The target is a PTS EIIA type-4 domain-containing protein from Bacillota.

Target sequence: MLGIVVCTHSNFAAGIHDALTMIAGPQDDFEVMGFQTGEDMLEYSERLKAIAQRFEDRKQPYVFVVDLFGATPFNASAAALSAFDTTVISGVNLPLLLELVLQREHAQDIPALLETAVQSAKDSIQLVKMREMFNTKG

Starting binder sequence: SEEAREEAMEKIFELNAFMLELIEMLESGKDADGNPLSAEDRAELKKELREADEETQEVPKEFGL

Co-folded model of the target and the binder:
């Protein structure tokens, strides 16, 4: 089963995990690691590498998911994972994580799962103008 | 645009490769020539790592992302 590691600024990882749990229930092989104010990037990266190493030791596939492309959680993850054959997805949202946790139990093609989850996450974002919403003819 | 995104990714990759080199020196305790790092060398490398991380964070803004 695909392991999932969510790395974000501050407590966002914990908050989005809580929201995921509300919708999909408790999840095994799902870890969160927020980057806190005043924390050293190198120490943070070492903690991330330890998580990745546990999945590597179990020969278990996994993915890192971060909040912002090019920000500290992304950069620390890239450094931590440099020796491993794995993937980082940026721009985490709740639909992304829902797709990953709901589909990982049945997935036979992990790269395809990740690509589909990224597309679903992008498609989930809708700009809805309230005037147009109420003008729909039934 | 796709061109802007690709250029941003290339620059982030280059900065991350540089950060990885700095991290490897800090972990090994040796510079690129194999010479031991002094305490001053380690402090400078940590400063460079922090600066590279900060520069990387600005790349998406530079490309309108």

Every structure and outcome here came from computation, and none was checked at the bench.

The first design made two replacements, N16E+D53T, in the binder's first and second helices. The starting binder had no reliable placement on the target, so neither old residue had known contacts. The prediction flagged a possible loss of affinity. The variant found no clear placement either, leaving no contacts to explain the drop.

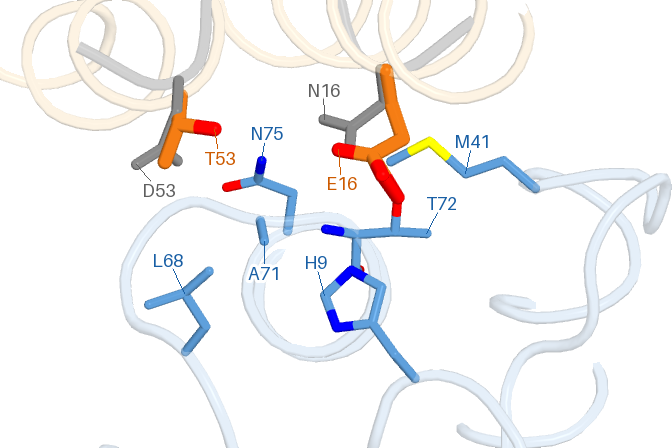
N16E+D53T near target Met41, Thr72 and Asn75, with old side chains gray (overlaid on the new pose), new ones orange and target residues blue. Here and below, any dashes link polar atoms that lie close in one sampled model; the text goes by what most predictions agree on, which may be fewer bonds.

Q57L replaced a polar glutamine in the second helix, also without known contacts. In the model, it seemed to leave affinity higher, and this became the best design so far. Leu57 rested against the target's Leu68, Gly70 and Ala71, and its backbone formed a hydrogen bond with that of Gly70. A nonpolar residue probably suited this loop better than an amide that would have to shed water.

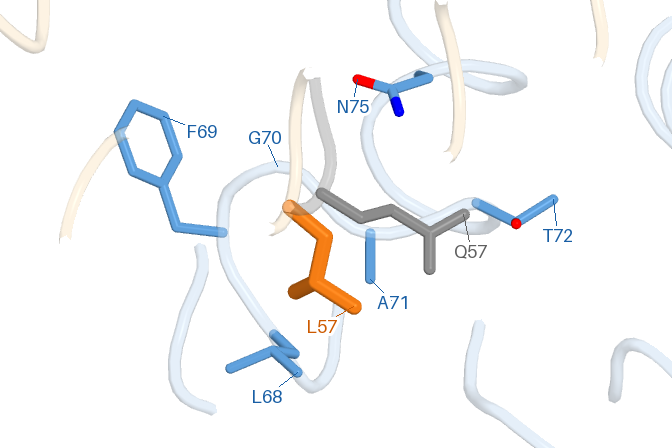
Q57L beside target Leu68, Gly70 and Ala71.

Next came E27K+T56A. The binder's Glu27 had sat near the target's similarly charged Glu46, while Thr56 touched target Gly70 and Asn75. The variant was expected to bind about as well as the best design so far, and was not kept. Lys27 reached target Leu42 and formed a salt bridge with Glu46, but also approached the positive Lys49, perhaps trading one repulsion for another. Ala56 retained only the Gly70 contact.

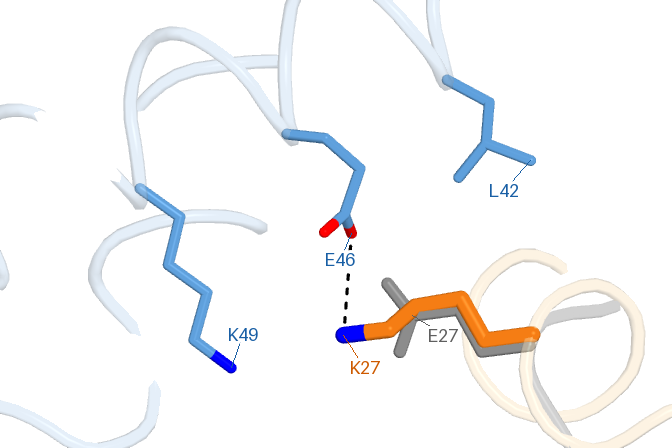
E27K with target Leu42, Glu46 and Lys49.

L49M changed a second-helix leucine that leaned on the target's Met41. It was flagged for a large predicted loss of affinity. The binder no longer docked convincingly. Methionine is also hydrophobic, but it is longer and more flexible, so leucine's particular shape may have mattered.

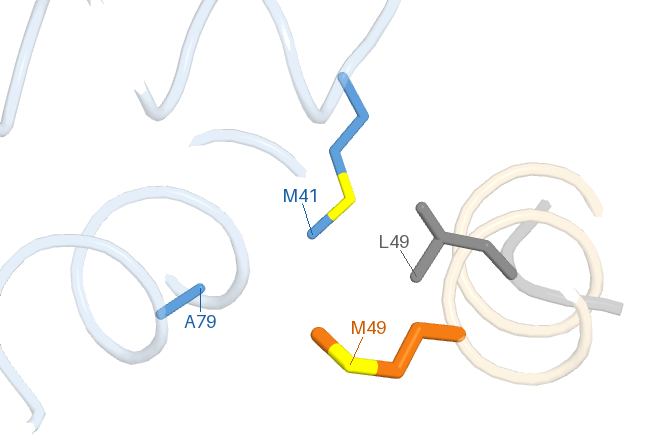
L49M near target Met41 and Ala79.

L57A trimmed the leucine that touched target Leu68, Gly70 and Ala71. This appeared to leave predicted affinity where it was, and leucine stayed. Ala57 lost the Leu68 contact but kept both Ala71 and the backbone hydrogen bond to Gly70. Close approach to the loop evidently counted for more than side-chain bulk.

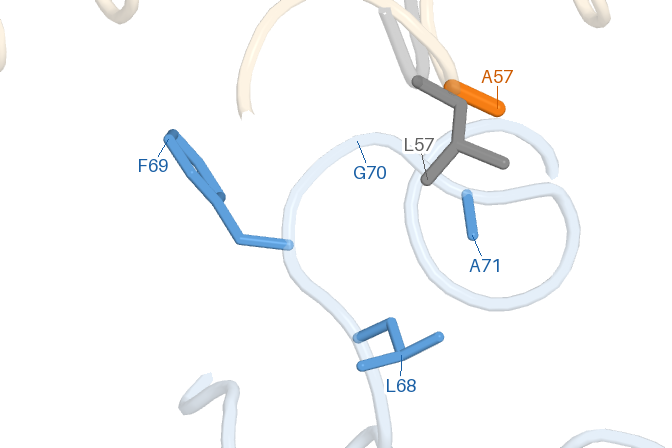
L57A against the target loop from Leu68 to Ala71.

T56Y put an aromatic ring in place of the threonine lying against target Gly70 and Asn75. The variant was expected to bind far less tightly than the best design so far. Its placement became uncertain, plausibly because tyrosine needed more room than was available so near the target's backbone.

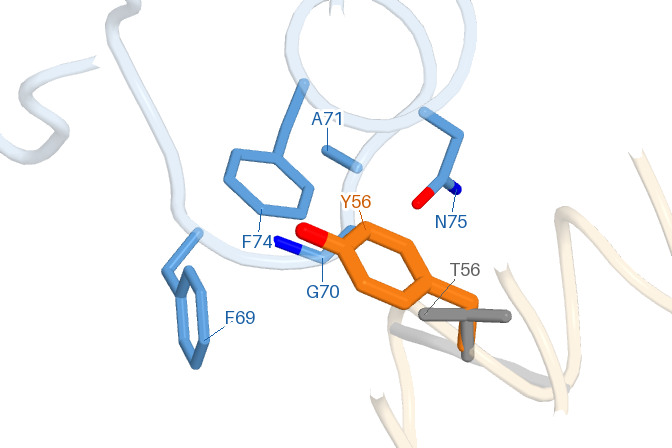
T56Y overlaid on the earlier pose, near target Gly70, Phe74 and Asn75.

L57A+L65V again shortened the leucine on the target's Leu68 to Ala71 loop, and also changed the binder's last residue, which had no consistent target contact. The prediction flagged little or no change in affinity, and the pair was set aside. Ala57 behaved as before and Val65 found no lasting partner, so the second replacement seemed to add nothing.

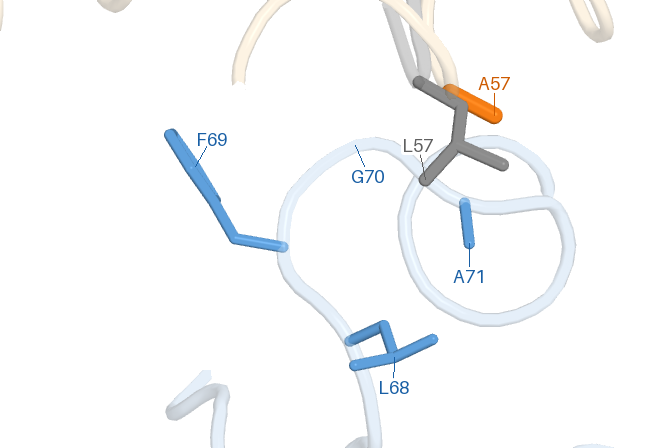
L57A, from L57A+L65V, beside target Gly70 and Ala71.

E27Q+L49Y removed the negative charge near target Glu46 and enlarged the residue touching target Met41. Together they seemed to leave modelled affinity far lower. No dependable binding arrangement remained. Crowding by Tyr49 was the likelier cause, given the earlier result with methionine there, though the two replacements were not separated.

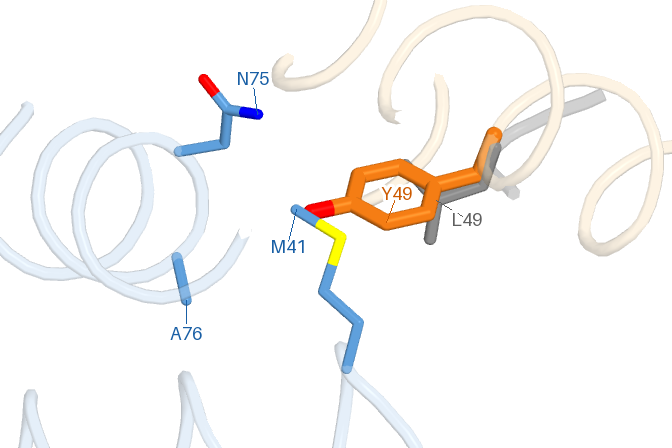
L49Y overlaid on the earlier pose, near target Met41, Asn75 and Ala76.

N16D+E27L changed the asparagine that hydrogen-bonded to target Asn75, along with the glutamate near Glu46. This variant was predicted to bind much more weakly than the best design so far, and it had no settled position on the target. Aspartate resembles asparagine in shape but adds a charge and cannot donate the amide's hydrogen bond. That could explain the loss, although Leu27 may have contributed.

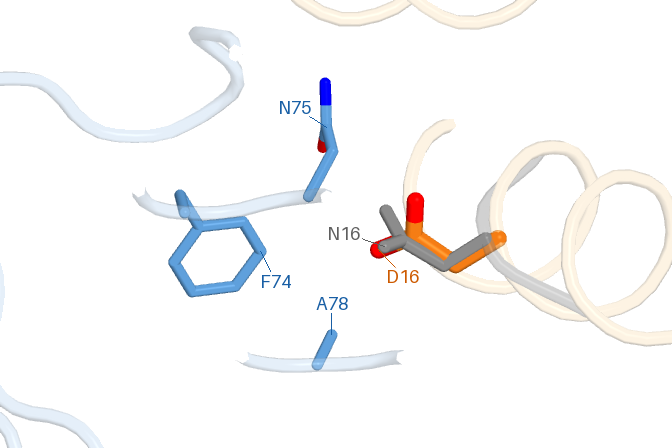
N16D overlaid on the earlier pose, near target Phe74, Asn75 and Ala78.

L26W+L57Y swapped two leucines for aromatics, one touching target Leu42 and the other the loop around Gly70. The model flagged a steep drop in affinity and could not place the binder reliably. Either ring might have been too large, and a tyrosine at 57 could have pushed the helix beyond hydrogen-bonding reach of Gly70.

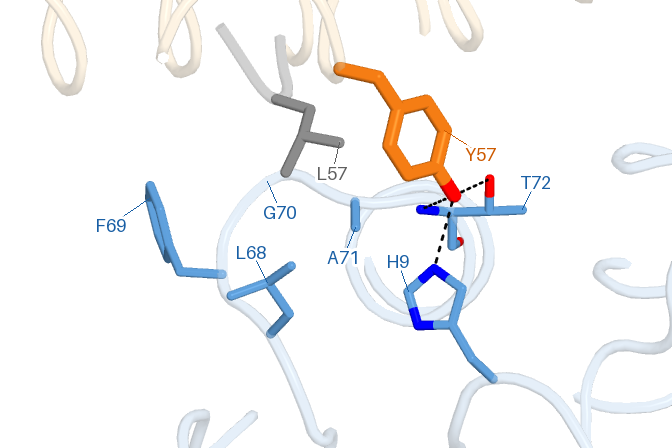
L57Y near target His9 and the stretch from Leu68 to Thr72.

L20I+L57A altered a first-helix leucine resting on target Ser82 and the leucine at the Gly70 loop. Predicted affinity seemed to stay where it was, so neither replacement was retained. Ile20 touched both Ala79 and Ser82, Ala57 kept only its backbone hydrogen bond, and the binder's Ile12 met Gly70. Position 20 apparently tolerated either branching pattern.

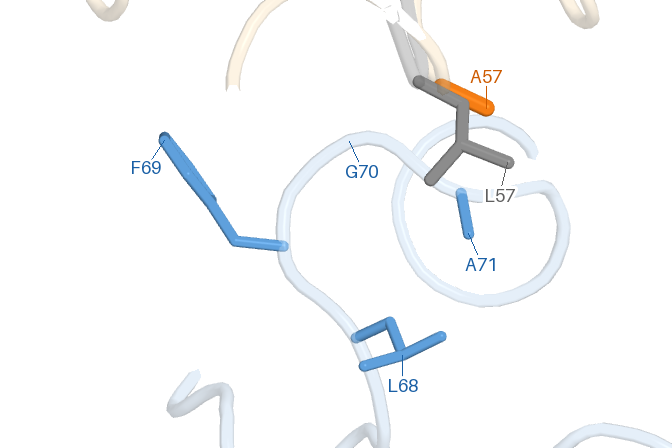
L57A, from L20I+L57A, with target Leu68, Phe69, Gly70 and Ala71.

L49I made the same isomer swap at the leucine touching target Met41. The variant was expected to bind less tightly than the best design so far. Docking again became uncertain, although the setback was smaller than with methionine. Isoleucine has leucine's volume but branches nearer the backbone, which supported the idea that this site was sensitive to shape.

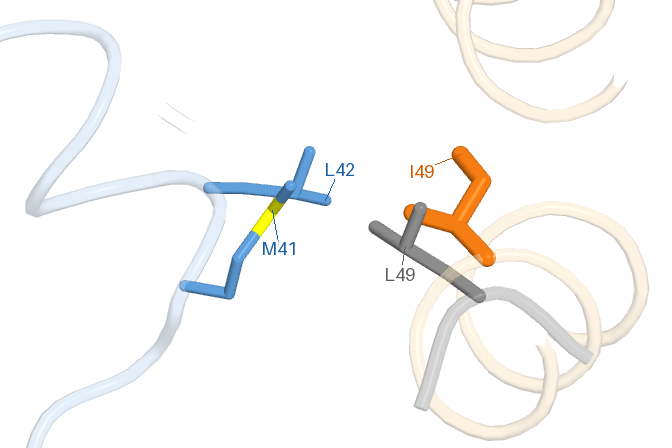
L49I near target Met41 and Leu42.

D53M replaced a second-helix aspartate that touched target Met41 and Thr72 and hydrogen-bonded to Thr72 and Asn75. It drew a flag for a major loss of computed affinity. The binder lost its defined placement. Methionine could not reproduce the carboxylate's hydrogen bonds, which probably helped hold the helix in register.

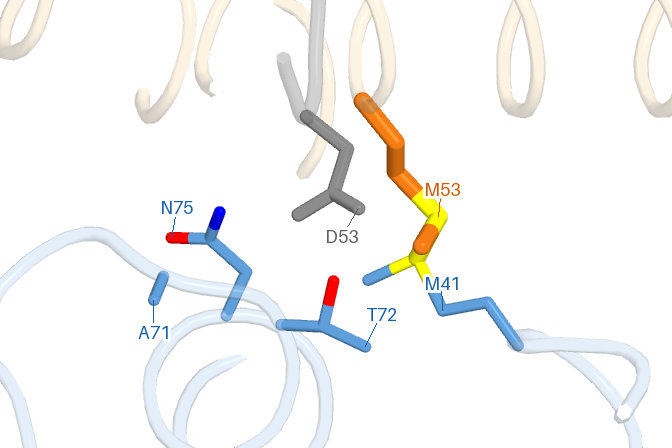
D53M among target Met41, Ala71, Thr72 and Asn75.

N16Y+L57Q changed the binder's other hydrogen-bond partner for target Asn75 and returned the leucine on the Gly70 loop to glutamine. The pair appeared to leave predicted affinity far lower. No credible complex emerged. Since the starting binder had also lacked one with Gln57, the reversion alone might have sufficed, and little could be concluded about Tyr16.

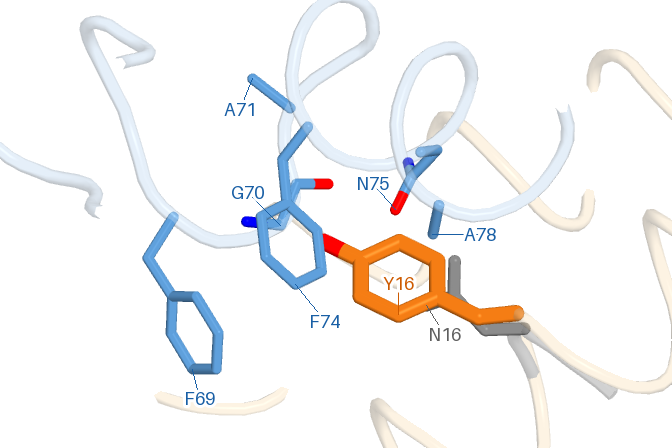
N16Y overlaid on the earlier pose, near target Phe69, Phe74 and Asn75.

L26F enlarged the first-helix leucine that touched target Leu42. The variant was expected to bind about as tightly as the best design so far, and was not adopted. Phe26 kept the Leu42 contact, suggesting room for a modest ring. Elsewhere, the binder's Lys46 gained a salt bridge to target Asp40, with no evident net benefit.

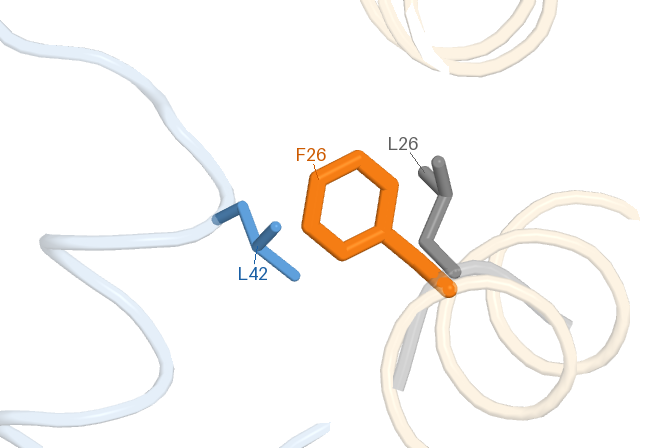
L26F beside target Leu42.

T56A+L57A shrank two neighbors, the threonine against target Gly70 and Asn75 and the leucine against Leu68, Gly70 and Ala71. The prediction flagged a gain in affinity, making this the best design so far. Ala56 only grazed the target, Ala57 kept its Ala71 contact and backbone hydrogen bond, and the binder's Ile12 now reached Gly70. Two small side chains may have let the helices sit closer to the loop. L57A alone had been neutral, as had T56A paired with E27K, so the benefit may have depended on the combination.

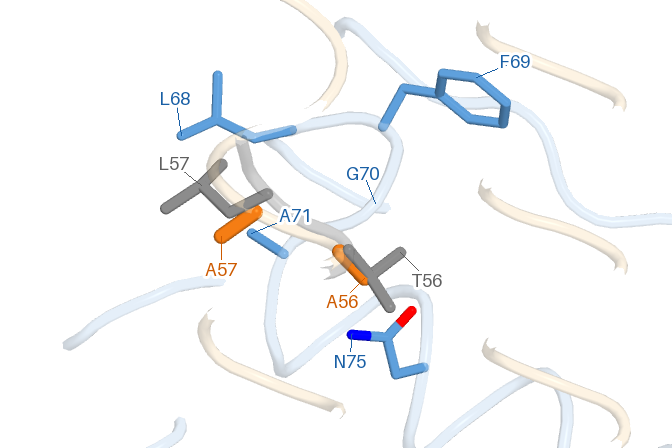
T56A+L57A facing target Gly70, Ala71 and Asn75.

On that double-alanine background, I12V+E27K changed a first-helix isoleucine touching target Phe69, Gly70 and Phe74, and the glutamate near Glu46. This seemed to leave modelled affinity higher, and both replacements were carried forward. Val12 kept all three contacts with one carbon fewer. Lys27 touched target Leu42 and formed a salt bridge with Glu46, though it remained near Lys49. A snugger fit or better charge pairing could have been responsible, but neither replacement was tried alone.

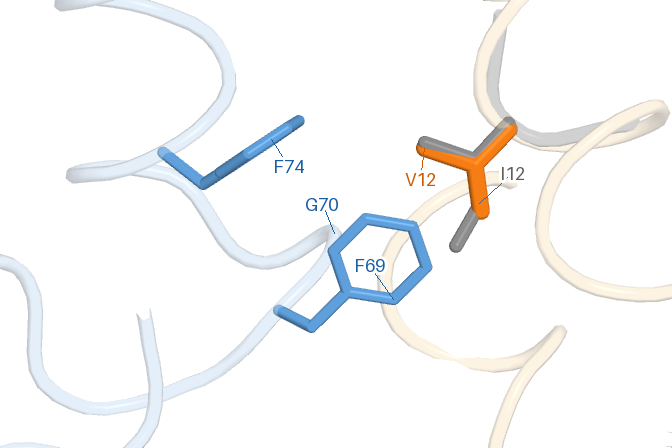
I12V with target Phe69, Gly70 and Phe74.

P60A replaced a proline in the second helix that lay against target Phe69. The variant was predicted to bind more tightly than the best design so far, and took its place. Ala60 still touched Phe69. Further away, the binder's Met19, Leu20 and Leu26 picked up contacts with target Met41, Ala79 and Leu42 respectively, while Val12 lost Phe74. Proline lacks the backbone hydrogen needed for regular helical bonding, so removing it may have relaxed the helix and reseated the binder.

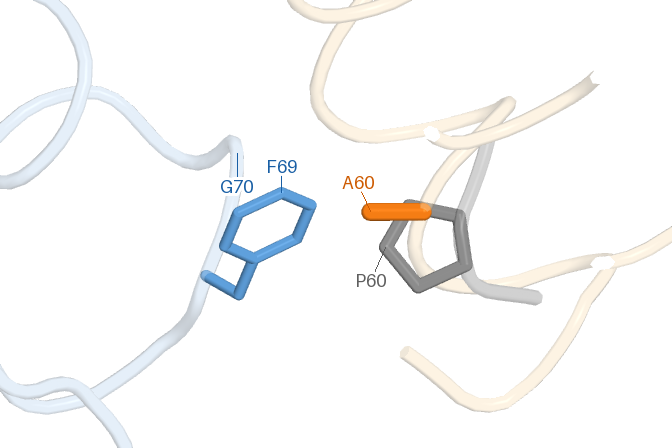
P60A near target Phe69 and Gly70.

L26F+A60E changed the leucine on target Leu42 and the new alanine on Phe69. It was flagged for a large predicted fall in affinity and was dropped. The binder could no longer be placed with confidence. L26F had been tolerated on an earlier background, so suspicion fell on Glu60, which would have brought a charge up against a nonpolar ring.

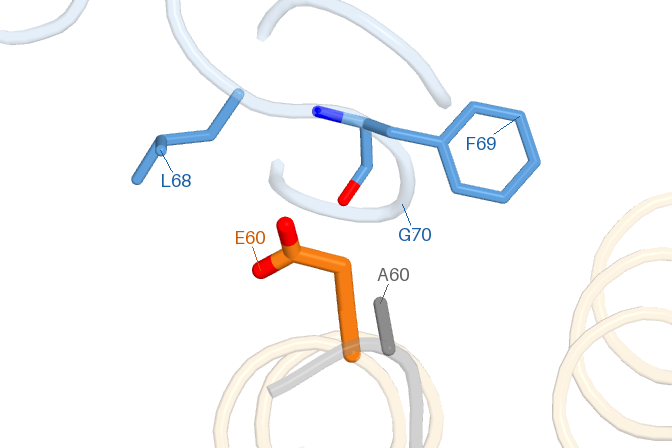
A60E near target Leu68, Phe69 and Gly70.

The best design overall was the one reached with P60A, which differed from the start by I12V+E27K+T56A+Q57A+P60A. It had a confidently modelled interface and was predicted to bind far better than the starting binder.

Final binder sequence: SEEAREEAMEKVFELNAFMLELIEMLKSGKDADGNPLSAEDRAELKKELREADEEAAEVAKEFGL

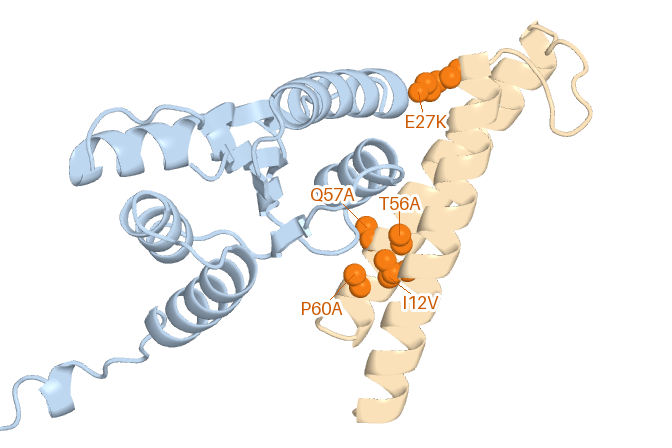
The final complex, with the target pale blue, the binder pale orange and side chains that differ from the start as orange spheres.

The predictions favored a binder that fitted closely around the target's Phe69 to Ala71 loop. The binder's Met9, Val12, Phe13, Ala60 and Leu65 gave Phe69 nonpolar surroundings, while alanines at 56 and 57 left room for the backbone hydrogen bond from residue 57 to Gly70. Beside that loop they favored polar partners, with binder Asn16 bonding to target Asn75 and binder Asp53 to both Thr72 and Asn75.

Further along, they favored hydrophobic cover from binder Met19 and Leu49 on target Met41, Ile23 and Leu26 on Leu42, and Leu20 on Ala79 and Ser82. Leucine outperformed everything else tried at 49, whereas 20 and 26 allowed some variation. Lysine at 27 paired with target Glu46, though its separate worth was unresolved. The models argued against tyrosine at 56, glutamine at 57, proline at 60 and giving up Asp53. Less certainly, because other replacements came with them, they also disfavored tyrosine at 57, a negative charge at 60 and any substitute tried for Asn16.